The starting design was a 121-residue nanobody set against a largely helical face of its target, a DUF3077 domain-containing protein from Gammaproteobacteria. All structures and binding effects described here were computed, and none was measured.

Target sequence: MTDSQSSSQFVPLVKRSQCTSMNVLYFDSTAPAKNLLDCATKRIYLAGDLSTIVNEVDNLPTKAIKKMVLASELLRSDSLALIETVQNRYRSK

Starting design: QVQLVESGGGSVQAGGSLRLSCAASGVTSNVLLMGWFRQAPGKQREFVAAISISFGVPYYADSVKGRFTITRDNAKNTMYLQMDSLKPEDTAVYYCNALELGPGFSTIDYWGQGTQVTVSS

Computed backbone of the complex, before any changes:
Amino acid sequence: MTDSQSSSQFVPLVKRSQCTSMNVLYFDSTAPAKNLLDCATKRIYLAGDLSTIVNEVDNLPTKAIKKMVLASELLRSDSLALIETVQNRYRSK
Amino acid sequence: QVQLVESGGGSVQAGGSLRLSCAASGVTSNVLLMGWFRQAPGKQREFVAAISISFGVPYYADSVKGRFTITRDNAKNTMYLQMDSLKPEDTAVYYCNALELGPGFSTIDYWGQGTQVTVSS
């Protein structure tokens, strides 16, 4: 969408993050690279904290482990999408 | 369909080692984890170890930390469980598992047929 200043700037998160058949969750792909990468970094750290809890806390029920691992996987997937958006800005320039 | 075939089970003395393998086919991009559960007679199936398919992050139950190591060969779609310092308490049927993400954050488990591990004191 090149003829409109603000149109088509929002990119859907990956399918695993949508939880429905429709894309509902989007991010601003035109945000400054610094902000996209900071957001990705914060999510990576949070995902790491969840993985650490799963591996260090005794006697977690299997259901809790599954949910924490799922949350960690989603955070990492979303971080990757943000990082790839920044990478794509510099591809073939 | 995800299909899982275990191998490598057997009998060993306490303190010994075994390496389990799980060959996977039909693995899609929606499979989040592959791993191992075990079930001793009369007990509930319990989590042993898992590894993230996309990110390689390993997870271990308390009872096996420091003794078991889970790895995956991406090229062969094969997962391994190296079991060292085995104890009689590790005696169980070990099941390979794959966890697939379904709609609405639902999860679908796929299971292998199981392989017996017996640790004698």
């Amino acid at each position: 969408m090149t003829d409109s200043q603000s149109s088509s700037q929002f990119v859907p998160l990956v399918k695993r993050s949508q939880c429905t058949s429709m894309n509902v969750l989007y991010f601003d792909s035109t945000a400054p690279a610094k902000n996209l990468l900071d957001c990705a970094t914060k999510r990576i750290y949070l995902a790491g904290d969840l993985s650490t809890i799963v591996n260090e806390v005794d006697n977690l029920p299997t259901k809790a482990i599954k949910k924490m691992v799922l949350a960690s996987e989603l955070l990492r997937s979303d971080s990757l999408a943000l990082i790839e958006t920044v990478q794509n800005r510099y591809r073939s320039k | 369909q995800v299909q899982l075939v275990e191998s490598g089970g057997g009998s060993v003395q306490a303190g010994g080692s075994l390496r389990l393998s799980c060959a996977a086919s039909g693995v899609t991009s929606n499979v989040l984890l592959m791993g191992w559960f075990r079930q001793a007679p009369g007990k509930q199936r319990e989590f042993v170890a898992a590894i993230s398919i996309s990110f390689g992050v390993p997870y271990y139950a308390d009872s096996v930390k420091g003794r078991f190591t889970i790895t995956r060969d991406n090229a062969k779609n094969t997962m391994y469980l190296q079991m060292d310092s085995l104890k009689p308490e590790d005696t169980a049927v070990y099941y390979c598992n794959a966890l697939e993400l379904g709609p609405g954050f639902s999860t679908i488990d796929y299971w292998g047929q199981g392989t017996q591990v017996t640790v004698s004191s």

Numbering runs sequentially along each chain, without an antibody scheme. In the binder's CDR2, Ser52 and Phe55 met the target's Glu73, while Tyr59 lay against target Ser51, Val54 and Val69. Leu33 of CDR1 also touched Val69. CDR3 placed Leu101 and Phe105 on the target's Leu70, and Leu99 and Asp109 at its Lys66. Framework residues Phe37 and Phe47 covered target Thr62 and Ile65. This design was the first baseline, the running best on which each change was made and against which it was judged.

Trial 1 made S52R in CDR2, and predicted affinity decreased. Serine had hydrogen-bonded to the target's Glu73. Arginine formed a salt bridge there, bonded to target Ser51 and Ser72 and touched Val69, but also brought its positive charge near target Arg76. Neighboring contacts rearranged, with the binder's Leu33 leaving Val69 and its Pro58 losing a backbone hydrogen bond to target Asn55. Repulsion and crowding may have outweighed the new bonds.

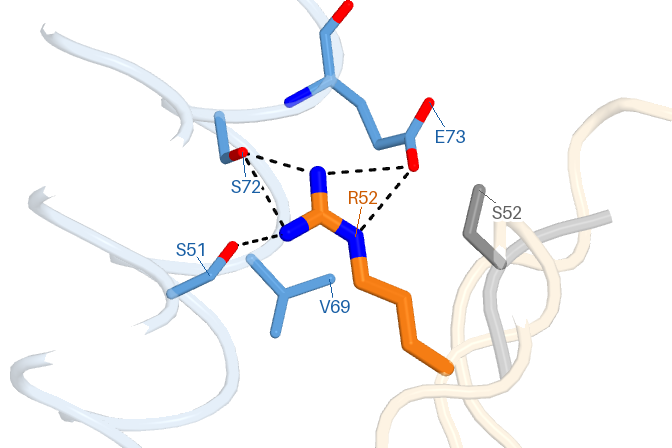
S52R, with the old side chain in gray, the new one in orange and target Ser51, Val69, Ser72 and Glu73 in blue. The close-ups each come from a single predicted structure, whose polar contacts are dashed; the discussion ignores those that don't recur across predictions.

In trial 2, S29D in CDR1 left predicted affinity about the same. Both residues hydrogen-bonded to the target's Arg16 through their backbone, and the added carboxylate gained no salt bridge, which probably explains the indifference. Serine stayed.

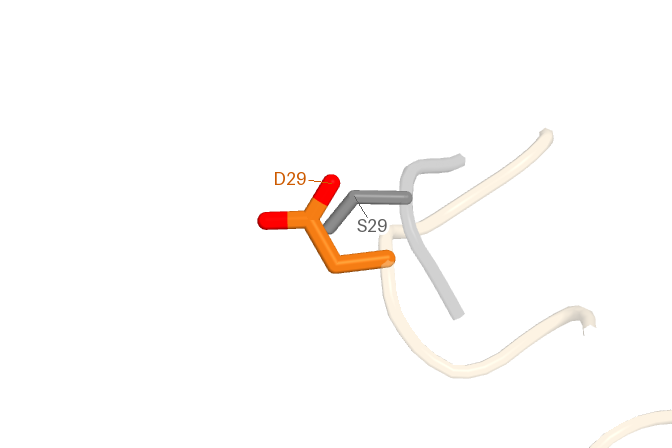
S29D, with no target residue close enough to be drawn.

Trial 3, F55E in CDR2, had a negative predicted effect. The phenyl ring had rested against the target's Glu73 and Arg76. Glutamate made a salt bridge with Arg76 but sat close to the like-charged Glu73. The ion pair apparently could not make up for that repulsion and the missing ring.

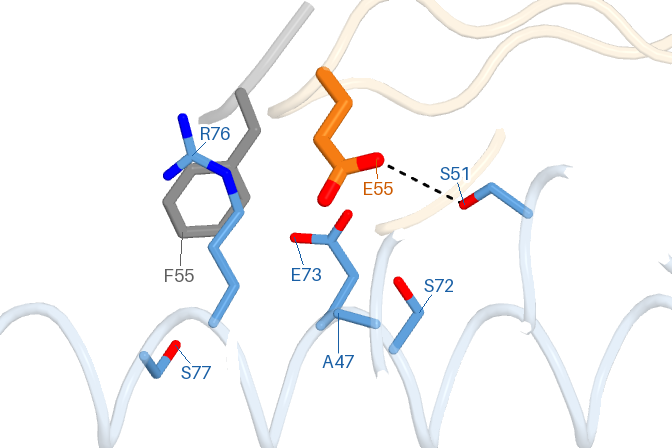
F55E beside target Ser72, Glu73, Arg76 and Ser77.

Trial 4 put L101R into CDR3 and was predicted to diminish binding. Leucine had touched both Arg16 and Leu70 of the target. Arginine stayed against Arg16 and hydrogen-bonded to the target backbone at Arg16 and Gln18, but gave up Leu70. Exchanging a hydrophobic contact for polar bonds, which must compete with water, seemed a poor trade.

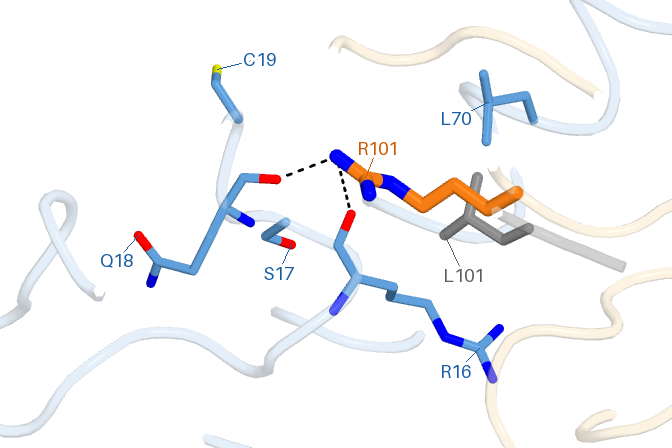
L101R with target Arg16, Gln18, Cys19 and Leu70.

With F55L in CDR2, trial 5 saw predicted affinity decrease sharply. Phenylalanine had lain along target Glu73 and Arg76, but the leucine variant could not be placed reliably on the target, leaving no new contacts to explain the drop. The starting design remained the baseline.

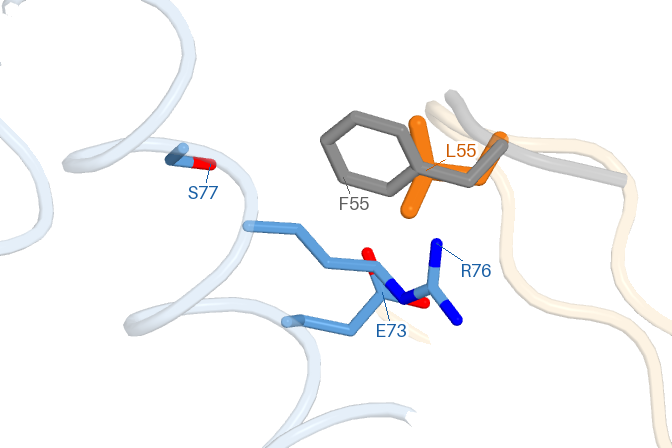
F55L near target Glu73, Arg76 and Ser77.

Trial 6 made T107L in CDR3, and predicted affinity increased. Threonine had had no consistent partner, whereas leucine reached the target's Lys66. Lysine carries its charge at the end of a hydrocarbon chain, and a longer nonpolar neighbor plausibly helped by covering that chain. T107L entered the baseline.

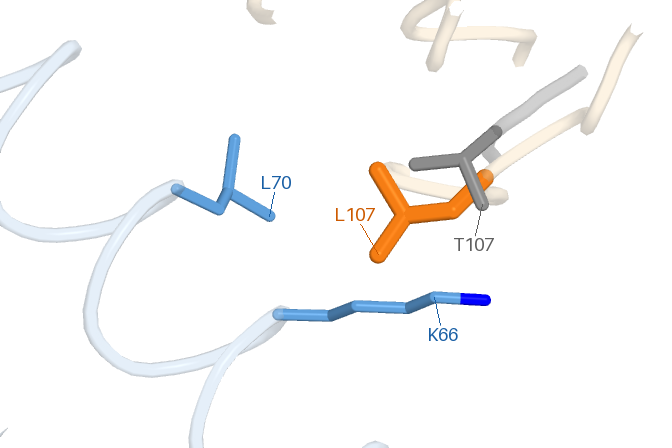
T107L with target Lys66 and Leu70.

In trial 7, L101F in CDR3 had a strongly negative predicted effect. The ring touched the same target residues as leucine, Arg16 and Leu70. Elsewhere, the binder's Tyr59 gained contact with target Asn55, but its Leu32 lost Leu70 and its Gly104 lost a backbone hydrogen bond to target Cys19. The bulkier residue may have disturbed the surrounding loops, though the contacts did not clearly account for so large a drop.

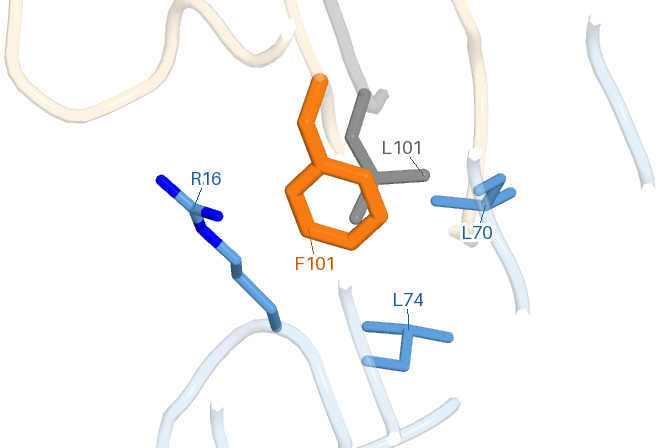
L101F alongside target Arg16, Leu70 and Leu74.

Trial 8 repeated F55L, now on the baseline carrying T107L, and it was predicted to diminish binding greatly. This time the model showed leucine keeping the target's Arg16-distant helix contact at Arg76 but losing Glu73, while framework Lys65 no longer rested against target Asn55. Hydrophobicity alone seemed insufficient at this position, perhaps because a branched side chain cannot supply the broad, flat face of a ring.

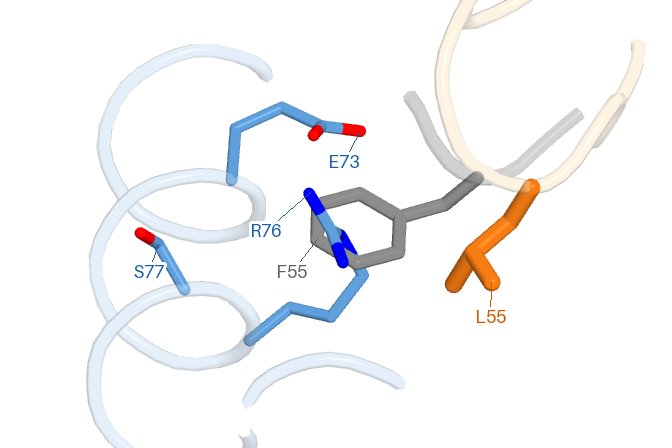
F55L with target Glu73, Arg76 and Ser77.

Trial 9 introduced F105G in CDR3, and predicted affinity fell steeply. Phenylalanine had occupied a hydrophobic patch formed by the target's Cys19, Leu70 and Leu74. No trustworthy bound arrangement emerged for the variant, so the cause was uncertain. Glycine would be expected both to uncover the patch and to loosen the loop.

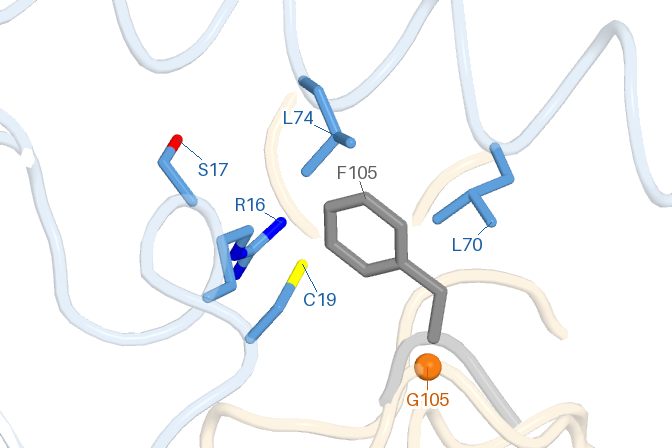
F105G near target Arg16, Cys19, Leu70 and Leu74.

Trial 10, L32Y in CDR1, was predicted to boost binding. Leucine had touched the target's Leu70. Tyrosine kept that contact, extended to target Val69 and hydrogen-bonded to the backbone of target Lys66. The binder's Ser52 also settled against target Glu73, and its Leu107 against Lys67. A ring tipped with a hydroxyl appeared well matched to this helix, where nonpolar side chains lay beside an accessible backbone. L32Y was carried forward with T107L.

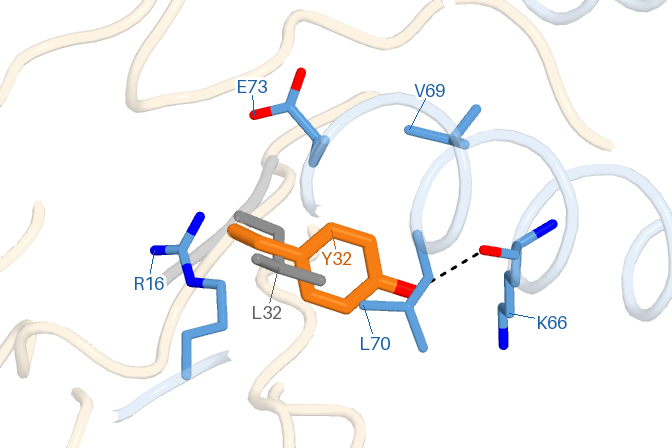
L32Y with target Lys66, Val69, Leu70 and Glu73.

For L99V in CDR3, in trial 11, the predicted effect was positive. Valine touched the target's Lys66 as leucine had, and the binder's Leu33 now reached that lysine too. The shorter side chain may have let its neighbors fit more closely. The backbone bond from binder Gly104 to target Cys19 disappeared, suggesting that its loss alone had not caused the drop with L101F. L99V joined the baseline.

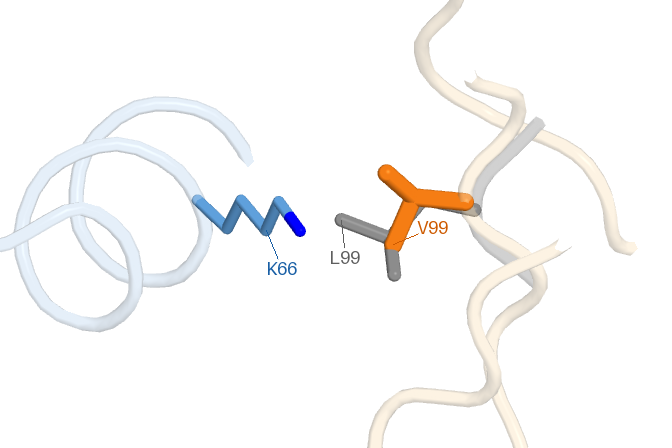
L99V beside target Lys66.

Trial 12 made L33T in CDR1, and predicted affinity decreased. Leucine had lain against the target's Lys66 and Val69, while threonine only grazed Val69. The binder's Phe105 also lost contact with target Leu70. The smaller, more polar residue probably left this part of the interface underfilled.

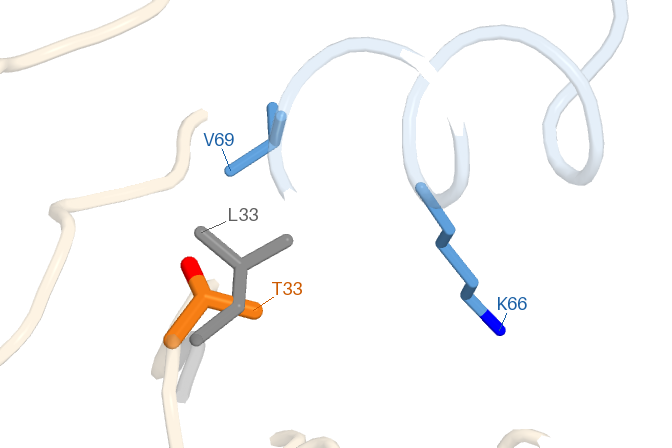
L33T with target Lys66 and Val69.

In trial 13, N30Y in CDR1 had an essentially neutral predicted effect. Asparagine had only brushed the target's Arg16, and tyrosine made fuller contact. Arg16 gained a hydrogen bond with the binder's Ser54 but lost the one with its Ser29 backbone. These shifts may have cancelled out, and the change was not kept.

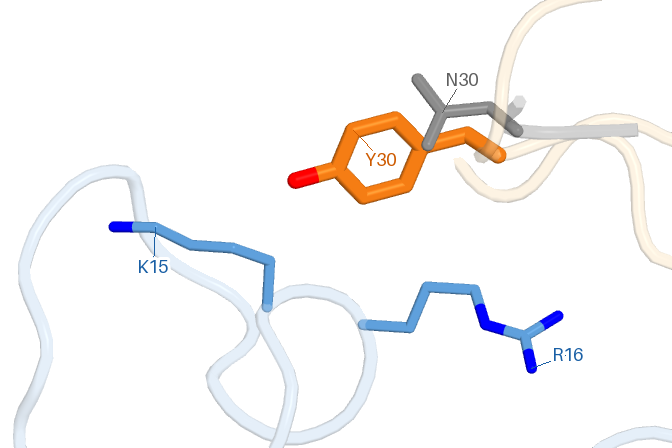
N30Y near target Lys15 and Arg16.

Trial 14, Y59M in CDR2, brought a large decrease in predicted affinity. Tyrosine had spanned the target's Ser51, Val54, Asn55 and Val69, with a hydrogen bond to Ser51. Methionine lost Ser51 entirely while keeping the others. A flexible chain with no hydroxyl was apparently a poor substitute for the rigid ring and its polar tip.

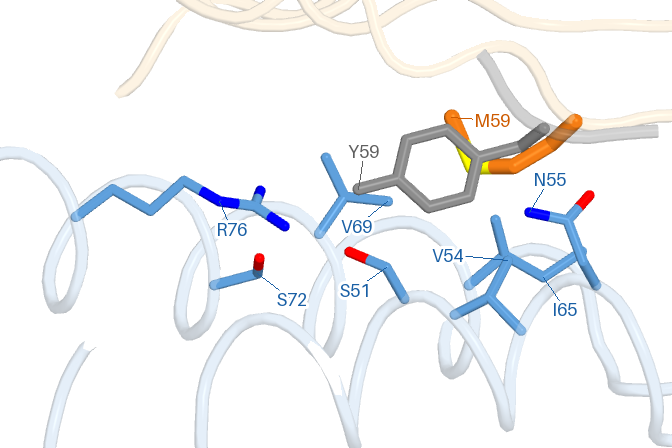
Y59M among target Ser51, Val54, Asn55 and Val69.

After S52T in CDR2, in trial 15, predicted affinity was roughly unchanged. Threonine, like serine, touched and hydrogen-bonded to the target's Glu73. Its extra methyl group seemed to be tolerated without finding a new partner, and the baseline kept serine.

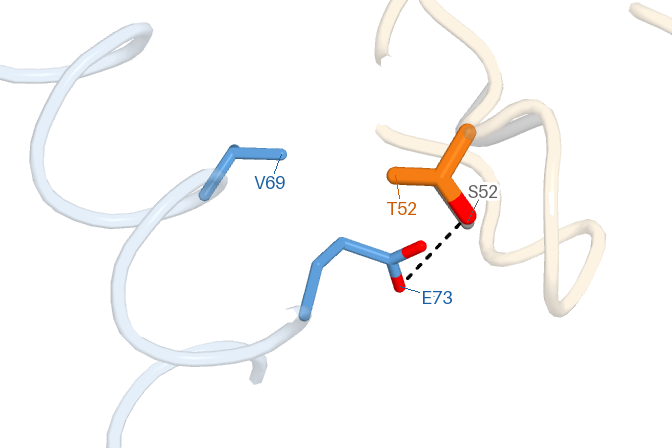
S52T with target Val69 and Glu73.

Trial 16 placed F55Q in CDR2 and was predicted to diminish binding substantially. In this baseline the ring lay across the target's Arg76, Ser77 and Leu80. Glutamine touched and hydrogen-bonded to Arg76 but lost the other two, and a new bond from binder Ser54 to target Glu73 did not compensate. Together with the glutamate and leucine results, this pointed to the value of a broad aromatic surface here.

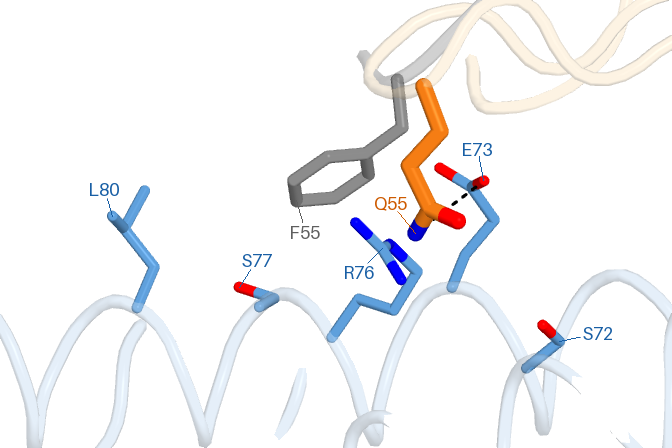
F55Q alongside target Glu73, Arg76, Ser77 and Leu80.

In trial 17, the predicted effect of Y59F in CDR2 was negative. Phenylalanine preserved the contacts with target Ser51, Val54, Asn55 and Val69 and lost only the hydrogen bond to Ser51, implying that the hydroxyl mattered. The penalty was milder than with methionine, so the ring probably contributed as well. Tyrosine stayed.

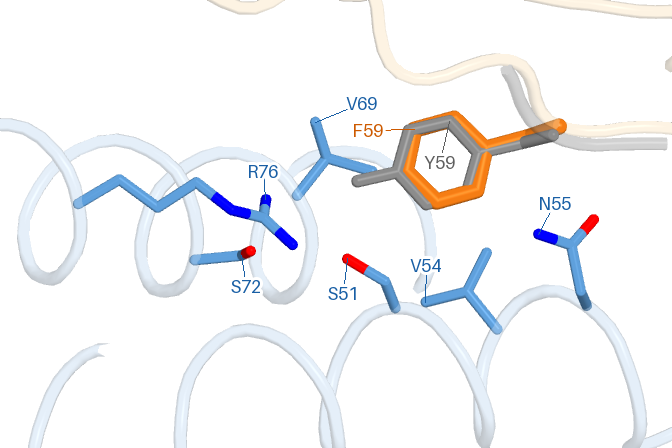
Y59F with target Ser51, Val54, Asn55 and Val69.

The best design overall was L32Y+L99V+T107L. Its predicted binding was far better than that of the starting design, and its interface was modelled with moderate confidence.

Final design: QVQLVESGGGSVQAGGSLRLSCAASGVTSNVYLMGWFRQAPGKQREFVAAISISFGVPYYADSVKGRFTITRDNAKNTMYLQMDSLKPEDTAVYYCNAVELGPGFSLIDYWGQGTQVTVSS

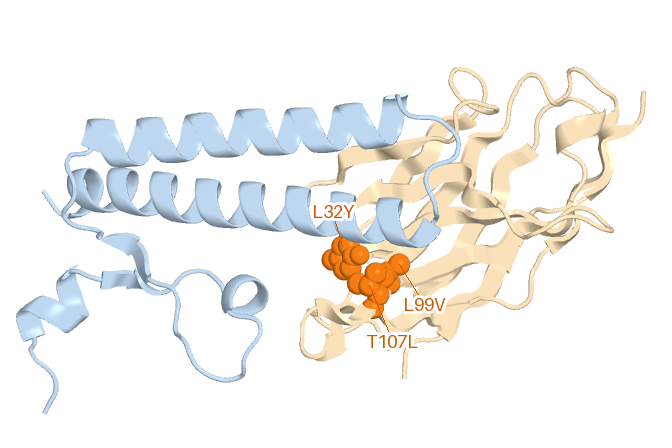
The whole final complex, with the target in pale blue, the binder in pale orange and the side chains changed by L32Y+L99V+T107L as orange spheres.

On this target, the predictions favored close, mostly nonpolar coverage of the helical stretch around Lys66, Val69 and Leu70. The binder supplied it with tyrosine at 32, which also bonded to the target backbone, leucines at 33, 101 and 107, a compact valine at 99 and phenylalanine at 105. In CDR2, they favored phenylalanine at 55 against target Arg76, tyrosine at 59 with its hydroxyl on target Ser51, and serine or threonine at 52 for target Glu73. The binder's Phe37, Phe47 and salt-bridging Asp109 remained in the interface but were not tested, while positions 29 and 30 each accepted a change without benefit.

The predictions disfavored removing the rings at binder positions 55, 59 and 105, shortening Leu33 to threonine, and enlarging Leu101 to phenylalanine or arginine. They also went against arginine at 52 and glutamate at 55, where a salt bridge with either of the target's Glu73 and Arg76 came with a like charge close to the other.